Biochemist: A histidine stands out in a loop of our target, the N-acetylmuramoyl-L-alanine amidase LytC, amid a site rich in acidic residues. The binder is a helical miniprotein of 73 residues.

The target sequence is: MKKVILNVGHGGVKKDPGACANGFEEHAWNKDFVENYVKKECESQGVPYVIVYQDYYSKLPDKINNLANKGDVTLSFHLNAAEKMANGVEMLFWHTSKKSKELAEYMQEANIEATHLKDRKILPRVRGDRGWTLLYKTVTPCLIVESGFITNKNDMEVLEATKKELAKYYVAAVKNYWNNN

The starting binder is: MLSEREFRRRARERSGGLGNLRAAYIRSQKAAGNRPATTFENFLDAYESGRYNGFDPDERALLDDYLRLRRQR

Structure prediction before any mutation:
Amino acid sequence: MKKVILNVGHGGVKKDPGACANGFEEHAWNKDFVENYVKKECESQGVPYVIVYQDYYSKLPDKINNLANKGDVTLSFHLNAAEKMANGVEMLFWHTSKKSKELAEYMQEANIEATHLKDRKILPRVRGDRGWTLLYKTVTPCLIVESGFITNKNDMEVLEATKKELAKYYVAAVKNYWNNN
Amino acid sequence: MLSEREFRRRARERSGGLGNLRAAYIRSQKAAGNRPATTFENFLDAYESGRYNGFDPDERALLDDYLRLRRQR
Repeated sequence: MKKVILNVGHGGVKKDPGACANGFEEHAWNKDFVENYVKKECESQGVPYVIVYQDYYSKLPDKINNLANKGDVTLSFHLNAAEKMANGVEMLFWHTSKKSKELAEYMQEANIEATHLKDRKILPRVRGDRGWTLLYKTVTPCLIVESGFITNKNDMEVLEATKKELAKYYVAAVKNYWNNN
Repeated sequence: MLSEREFRRRARERSGGLGNLRAAYIRSQKAAGNRPATTFENFLDAYESGRYNGFDPDERALLDDYLRLRRQR
């Protein structure tokens, strides 16, 4: 049975909060989102899942790969950060992975349909880009999911109000990916 | 009548702007002591019904344009 591997970005042994802005911490926000919203939607929609936390970032791909079976996919949940006017959703994938690109297309559409945040597109990543090792080393199709900008008050206002619908649409997007692959 | 694929393509061109207006609506509802509607449909209904009228002419033009697009779906 195919499953989705749900990684909460940051955290781990060093208690990395990720980006912090507008009264939110990236790790804490995504932990709540995954544990209380995405998990519930996986259960409701009949989607097998496992939640994975990093110990150290450098070891995260190995931890994920030890749990991975053929047909599984991996989603690493993040919130983007930049100057306060930057906004919108993007999905990061390894540049040569056709399966990850397809998964990113479904996930990007899901966010936009739930939130109507700005469409920053799906973004291929190469060696040397921030976050590249997770995308490169993970053996499943794998995304870094940038659901919106923690540094943008409008993005966070919408994300907070729509967490349930966003989780519902994200899980449906994984199912749609599997139905076409 | 627009296909679902073409509707989604055109709707995505309007994304971001709609998100910003939705954020403004949510903030206004919180300031009034109301629980903000969590669905996009409830937001659009509040606008169409006149229950929320806090947008300026350019903002209204964006929403009216999007609603015209939806009617072609």

How do they meet?

Structural biologist: Every structure and outcome we discuss is computed, so nothing here about binding is a measurement. The binder's first helix runs past that histidine, His116. Its early arginines reach the target's Glu109 and Asp119, while its later turns lie against the target's Asn154, Glu157 and Val158.

Biochemist: Each step edits the best design so far, the parent sequence. What does G16A do?

Structural biologist: The predicted effect is strongly negative. The binder's Gly16, in the first helix, only grazes the target's His116, Leu117 and Lys118, yet with alanine there is no reliable bound arrangement. Alanine normally suits a helix, so I infer that the target loop comes too close to admit even a methyl group. We keep glycine.

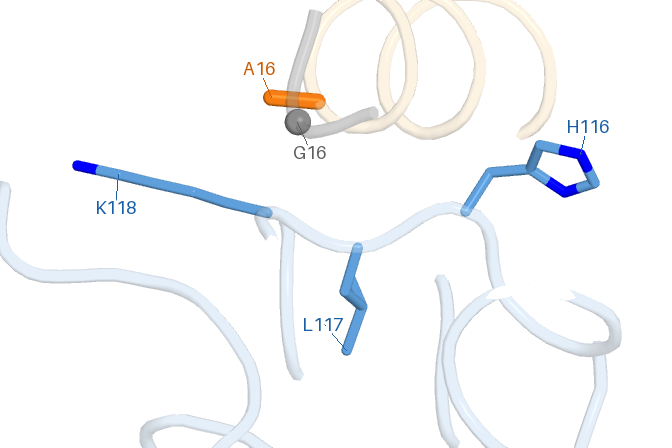
G16A beside the target's His116, Leu117 and Lys118, with the old side chain in gray, the new one in orange and target residues in blue. These views use one predicted model apiece and draw its polar contacts as dashes; only those that persist from model to model count as bonds in the text.

Biochemist: And N20Y+A23D?

Structural biologist: It ranks far lower and is dropped. In the parent sequence, Asn20 hydrogen-bonds to the target's Asn154, and Ala23 rests against Asn154 and Glu157. The variant has no convincing placement. Tyrosine may be too bulky, or aspartate may be repelled by Glu157, but the pair cannot tell us which.

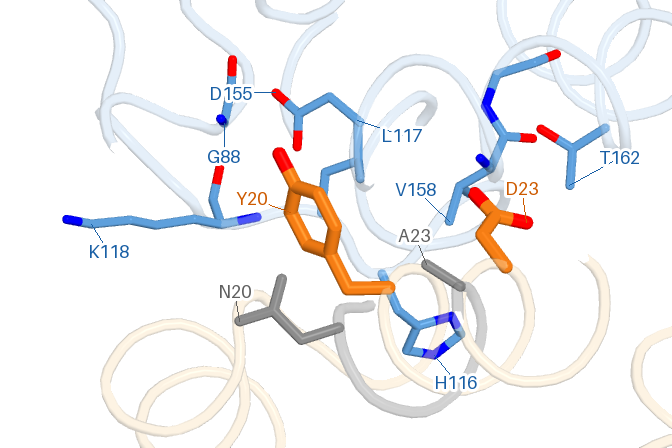
N20Y+A23D laid onto the parent's pose, near target residues including His116, Asp155 and Val158.

Biochemist: How does R22K fare?

Structural biologist: It underperforms badly in silico. The binder's Arg22 hydrogen-bonds to the backbone of the target's Ala114 and Thr115 and leans on Val158. Lysine keeps the charge, but the binder no longer docks convincingly. Charge alone evidently does not suffice, and perhaps lysine's slim tip fills this spot less well than arginine's broad, flat end. Arg22 stays for the next step.

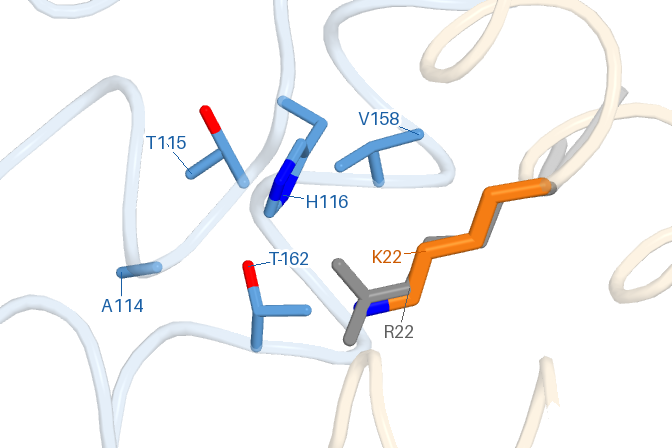
R22K with the target's Ala114, Thr115, His116, Val158 and Thr162.

Biochemist: What about R5A+N42D?

Structural biologist: That ranks higher and becomes the parent sequence. Neither position 5, in the binder's first helix, nor position 42, in its second, holds a lasting contact with the target before or after. The interface offers no explanation, and neither edit can be credited alone.

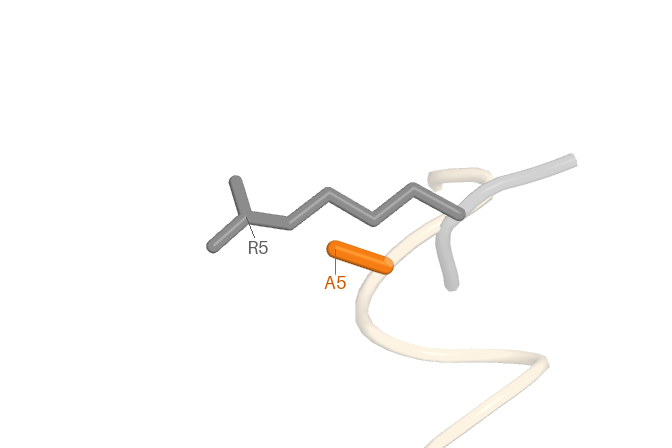
R5A, with no target residue close enough to draw.

Biochemist: Next is R22F+L62V.

Structural biologist: The predicted effect is negative, so the pair is set aside. Phe22 gives up arginine's backbone hydrogen bonds and lies against the target's Val158 and Thr162. The binder's Tyr66 also comes to rest on His116. However, the binder's Arg8 loses its salt bridges to Glu109 and Glu113, and Arg12 loses its bridge to Glu109. Position 62, in the third helix, stays clear of the target as either leucine or valine. This step cannot separate the two edits.

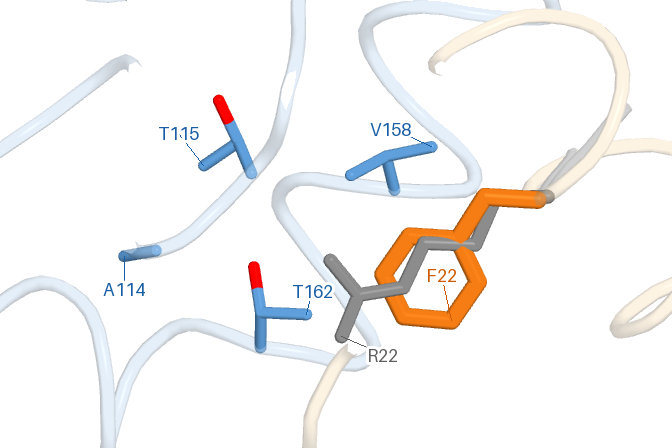
R22F with the target's Ala114, Thr115, Val158 and Thr162.

Biochemist: Where does G19P+T39K land?

Structural biologist: Far lower in the ranking, and it is discarded. The binder's Gly19 makes a backbone-to-backbone hydrogen bond with His116, and Thr39, in a binder loop, touches the target's Glu165. With both edits, the model finds no dependable complex. Proline lacks an amide hydrogen and adds a ring where the backbones meet, which makes it my suspect, though Lys39 is not cleared.

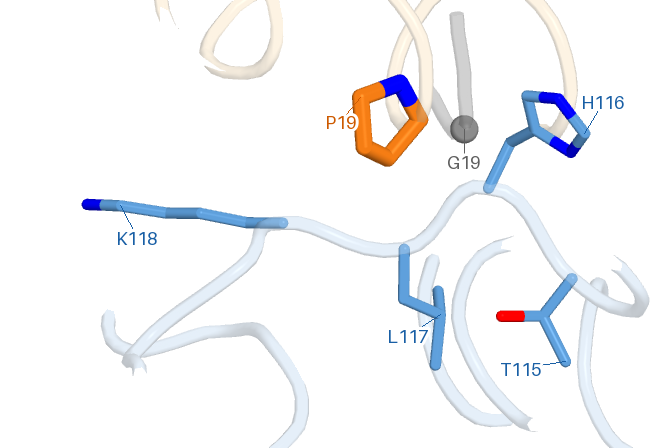
G19P beside the target's Thr115, His116, Leu117 and Lys118.

Biochemist: And G17R+P57A?

Structural biologist: This pair outperforms the parent sequence in silico, and both edits carry forward. Neither position touches the target consistently, before or after. Both lie in binder helices, the first and the third, so replacing glycine and proline with better helix formers may steady the fold. That is an inference, and either edit could be responsible.

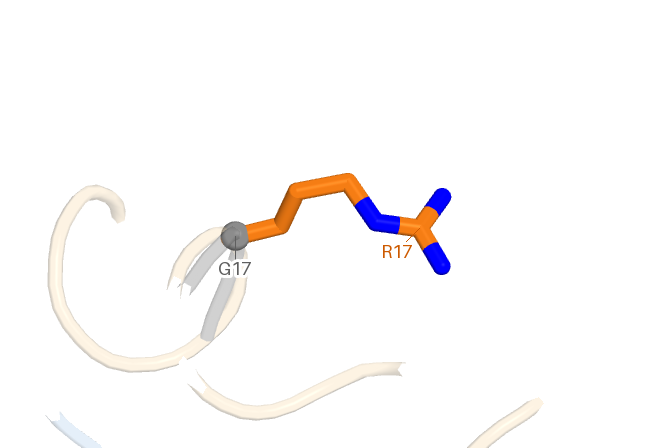
G17R, with no target residue near enough to show.

Biochemist: What happens with G19L?

Structural biologist: The predicted effect is sharply negative, and we keep Gly19. Its backbone hydrogen bond to His116 gives way to no trustworthy pose at all. Leucine is a good helix former, so crowding is the likelier cause. A backbone pressed this close to the target seems to leave no room for a side chain, which would fit the proline result too.

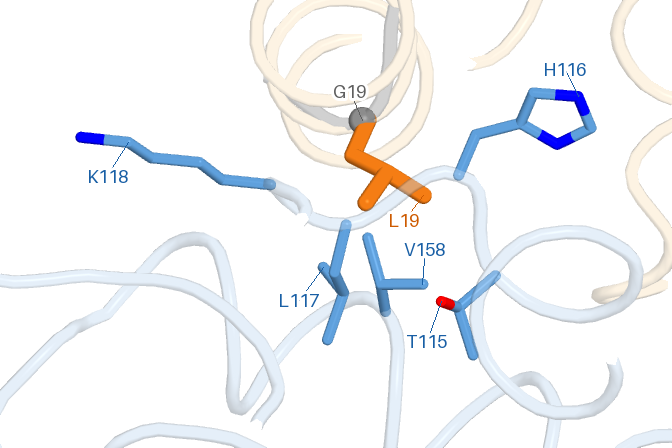
G19L laid onto the parent's pose, near the target's Thr115, His116, Leu117, Lys118 and Val158.

Biochemist: Then R22P?

Structural biologist: It ranks far below the parent sequence and goes no further. Arginine's contacts with Ala114, Thr115 and Val158 are replaced by no credible binding mode. Proline probably cannot reach across to those residues, and it may also kink the helix that carries most of the interface.

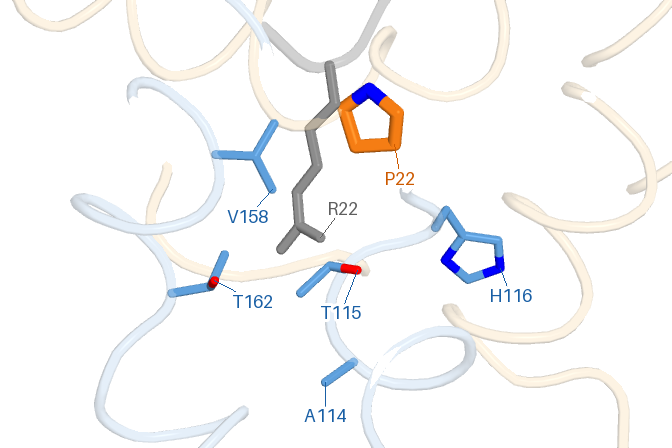
R22P laid onto the parent's pose, near the target's Ala114, Thr115, Val158 and Thr162.

Biochemist: What comes of S15D?

Structural biologist: It underperforms by a wide margin in silico. The binder's Ser15 nestles against His116 and hydrogen-bonds to the backbone of the target's Leu117. With aspartate, the placement becomes unreliable. A small hydroxyl can donate a hydrogen bond in tight quarters, whereas a carboxylate cannot, and it likely brings unwelcome bulk and charge. Serine stays.

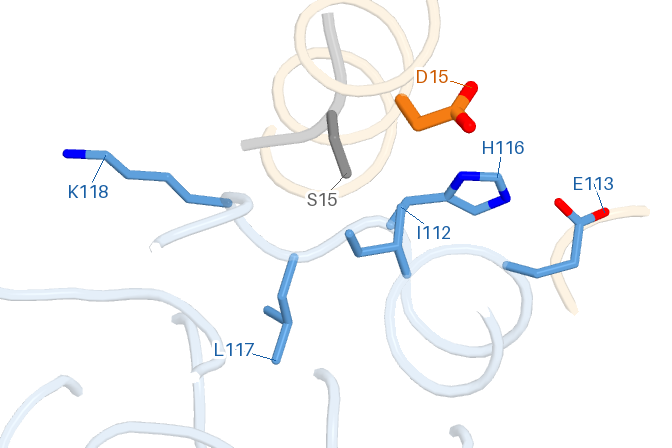
S15D with the target's Ile112, Glu113, His116, Leu117 and Lys118.

Biochemist: And S15N+L18V?

Structural biologist: The predicted effect is heavily negative, so neither edit is kept. The binder's Ser15 and Leu18 both lie against His116, and changing them leaves no well-defined complex. Asparagine is neutral but larger than serine, so size may matter at position 15. Valine could also fall short of the histidine that leucine reaches.

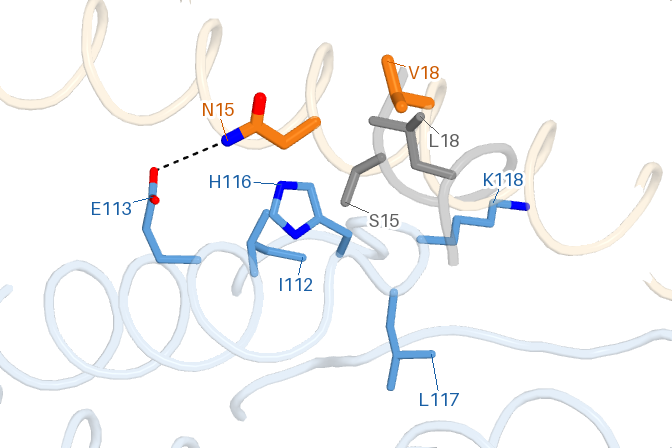
S15N+L18V with the target's Ile112, Glu113, His116, Leu117 and Lys118.

Biochemist: How about K30P+T39I?

Structural biologist: That ranks much lower and is rejected. Pro30 loses the lysine's salt bridge to the target's Glu157, and Ile39 loses the threonine's contact with Glu165. The binder's Arg27 picks up a bridge to Glu157, but Ala23 and Ile26 slip off that residue, and Arg8 loses its bridge to Glu109. Proline may distort the first helix, although its share cannot be separated from isoleucine's.

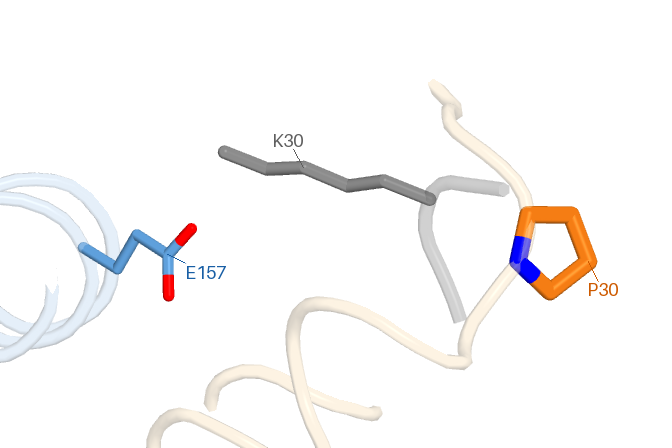
K30P with the target's Glu157.

Biochemist: What does R22F do alone?

Structural biologist: It outperforms the parent sequence by a wide margin in silico and takes its place. Phe22 again trades the backbone hydrogen bonds to Ala114 and Thr115 for packing against Val158 and Thr162, and the binder's Tyr66 again meets His116. The binder's Glu4 ends up near the target's Glu113, a like-charge pairing that does not cancel the gain.

I infer that this spot rewards a broad side chain covering the target's nonpolar surface, which phenylalanine supplies better than arginine, and lysine and proline supply poorly. It also points to L62V as the earlier liability, with the caveat that the parent sequence has since acquired G17R+P57A.

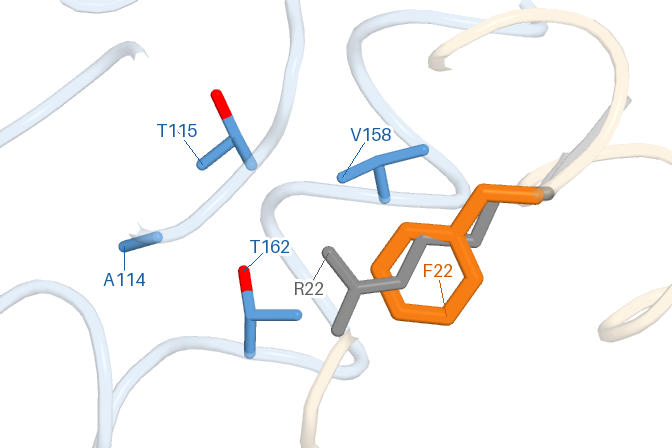
R22F with the target's Ala114, Thr115, Val158 and Thr162.

Biochemist: And S15Q+K30R?

Structural biologist: The predicted effect is strongly negative, and the parent sequence stands. Ser15 by now hydrogen-bonds to the backbone of both Leu117 and Asp119. Gln15 still touches His116, but bonds to the backbone of the target's Ile112 instead and packs against that residue. Tyr66 switches from packing on His116 to hydrogen-bonding with it, and Ala23 leaves Glu157. Since Arg30 preserves the salt bridge to Glu157, I suspect glutamine. Every larger residue tried at position 15 appears in a much poorer design, though only aspartate is tested alone.

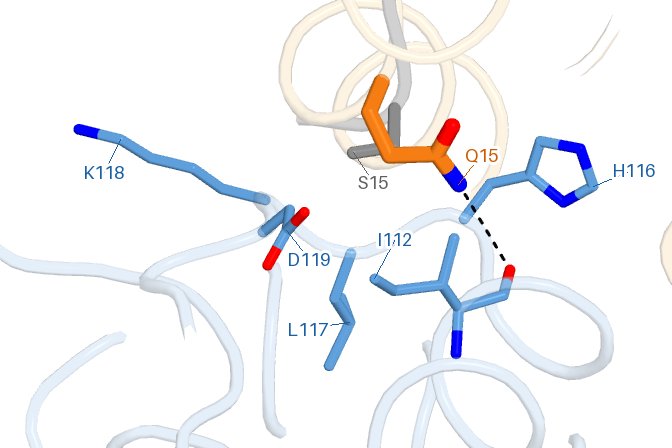
S15Q with the target's Ile112, His116, Leu117, Lys118 and Asp119.

Biochemist: What about R27I+K30V?

Structural biologist: It ranks lower and is not adopted. The binder's Arg27 hydrogen-bonds to Asn154 and, like Lys30, forms a salt bridge with Glu157. Ile27 keeps only the packing against Glu157, Val30 makes no lasting contact, and Ala23 loses touch with Glu157 too. Leaving that glutamate without its positive partners plausibly explains the decline.

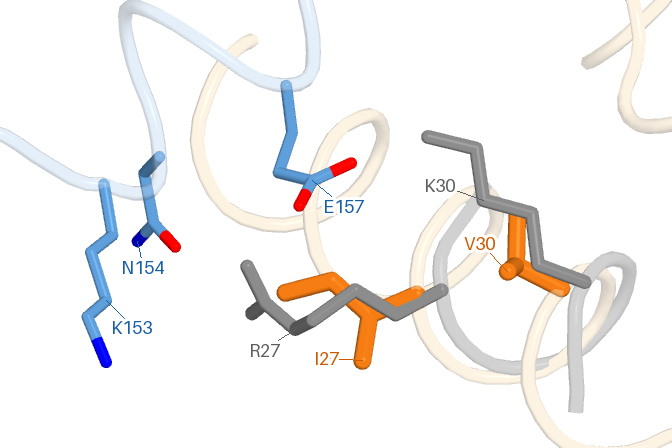
R27I+K30V with the target's Lys153, Asn154 and Glu157.

Biochemist: Which design comes out best overall?

Structural biologist: The one carrying R5A+G17R+R22F+N42D+P57A. It ranks far higher than the start, and its interface is predicted with confidence.

Its sequence is: MLSEAEFRRRARERSGRLGNLFAAYIRSQKAAGNRPATTFEDFLDAYESGRYNGFDADERALLDDYLRLRRQR

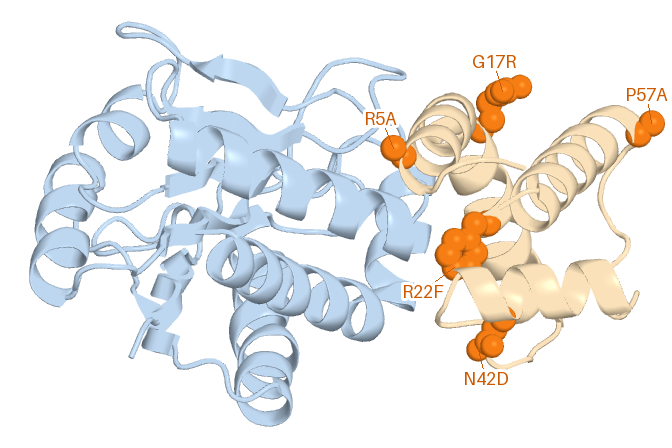
The final complex, with the target in pale blue, the binder in pale orange and side chains that differ from the start as orange spheres.

Biochemist: So what does this target want from a binder?

Structural biologist: The predictions favor a helix that hugs the His116 loop, with glycine at binder positions 16 and 19 and a small hydrogen-bonding serine at 15. The binder's Leu18, Phe40 and Tyr66 surround the histidine, though their individual contributions are untested. Position 22 does best with phenylalanine against the target's Val158 and Thr162, next to the packing from the binder's Ala23 and Ile26.

Toward the ends of that helix, the models favor positive side chains, with Arg12 facing the target's Glu109 and Asp119, and Arg27 and Lys30 facing Glu157. Asn20 supplies a hydrogen bond to the target's Asn154. Away from the interface, replacing helical glycine or proline may help.

The predictions argue against added bulk at positions 15, 16 and 19, lysine at 22, proline along the binding helix, the tyrosine and aspartate pair at 20 and 23, and stripping the positive charges from around Glu157.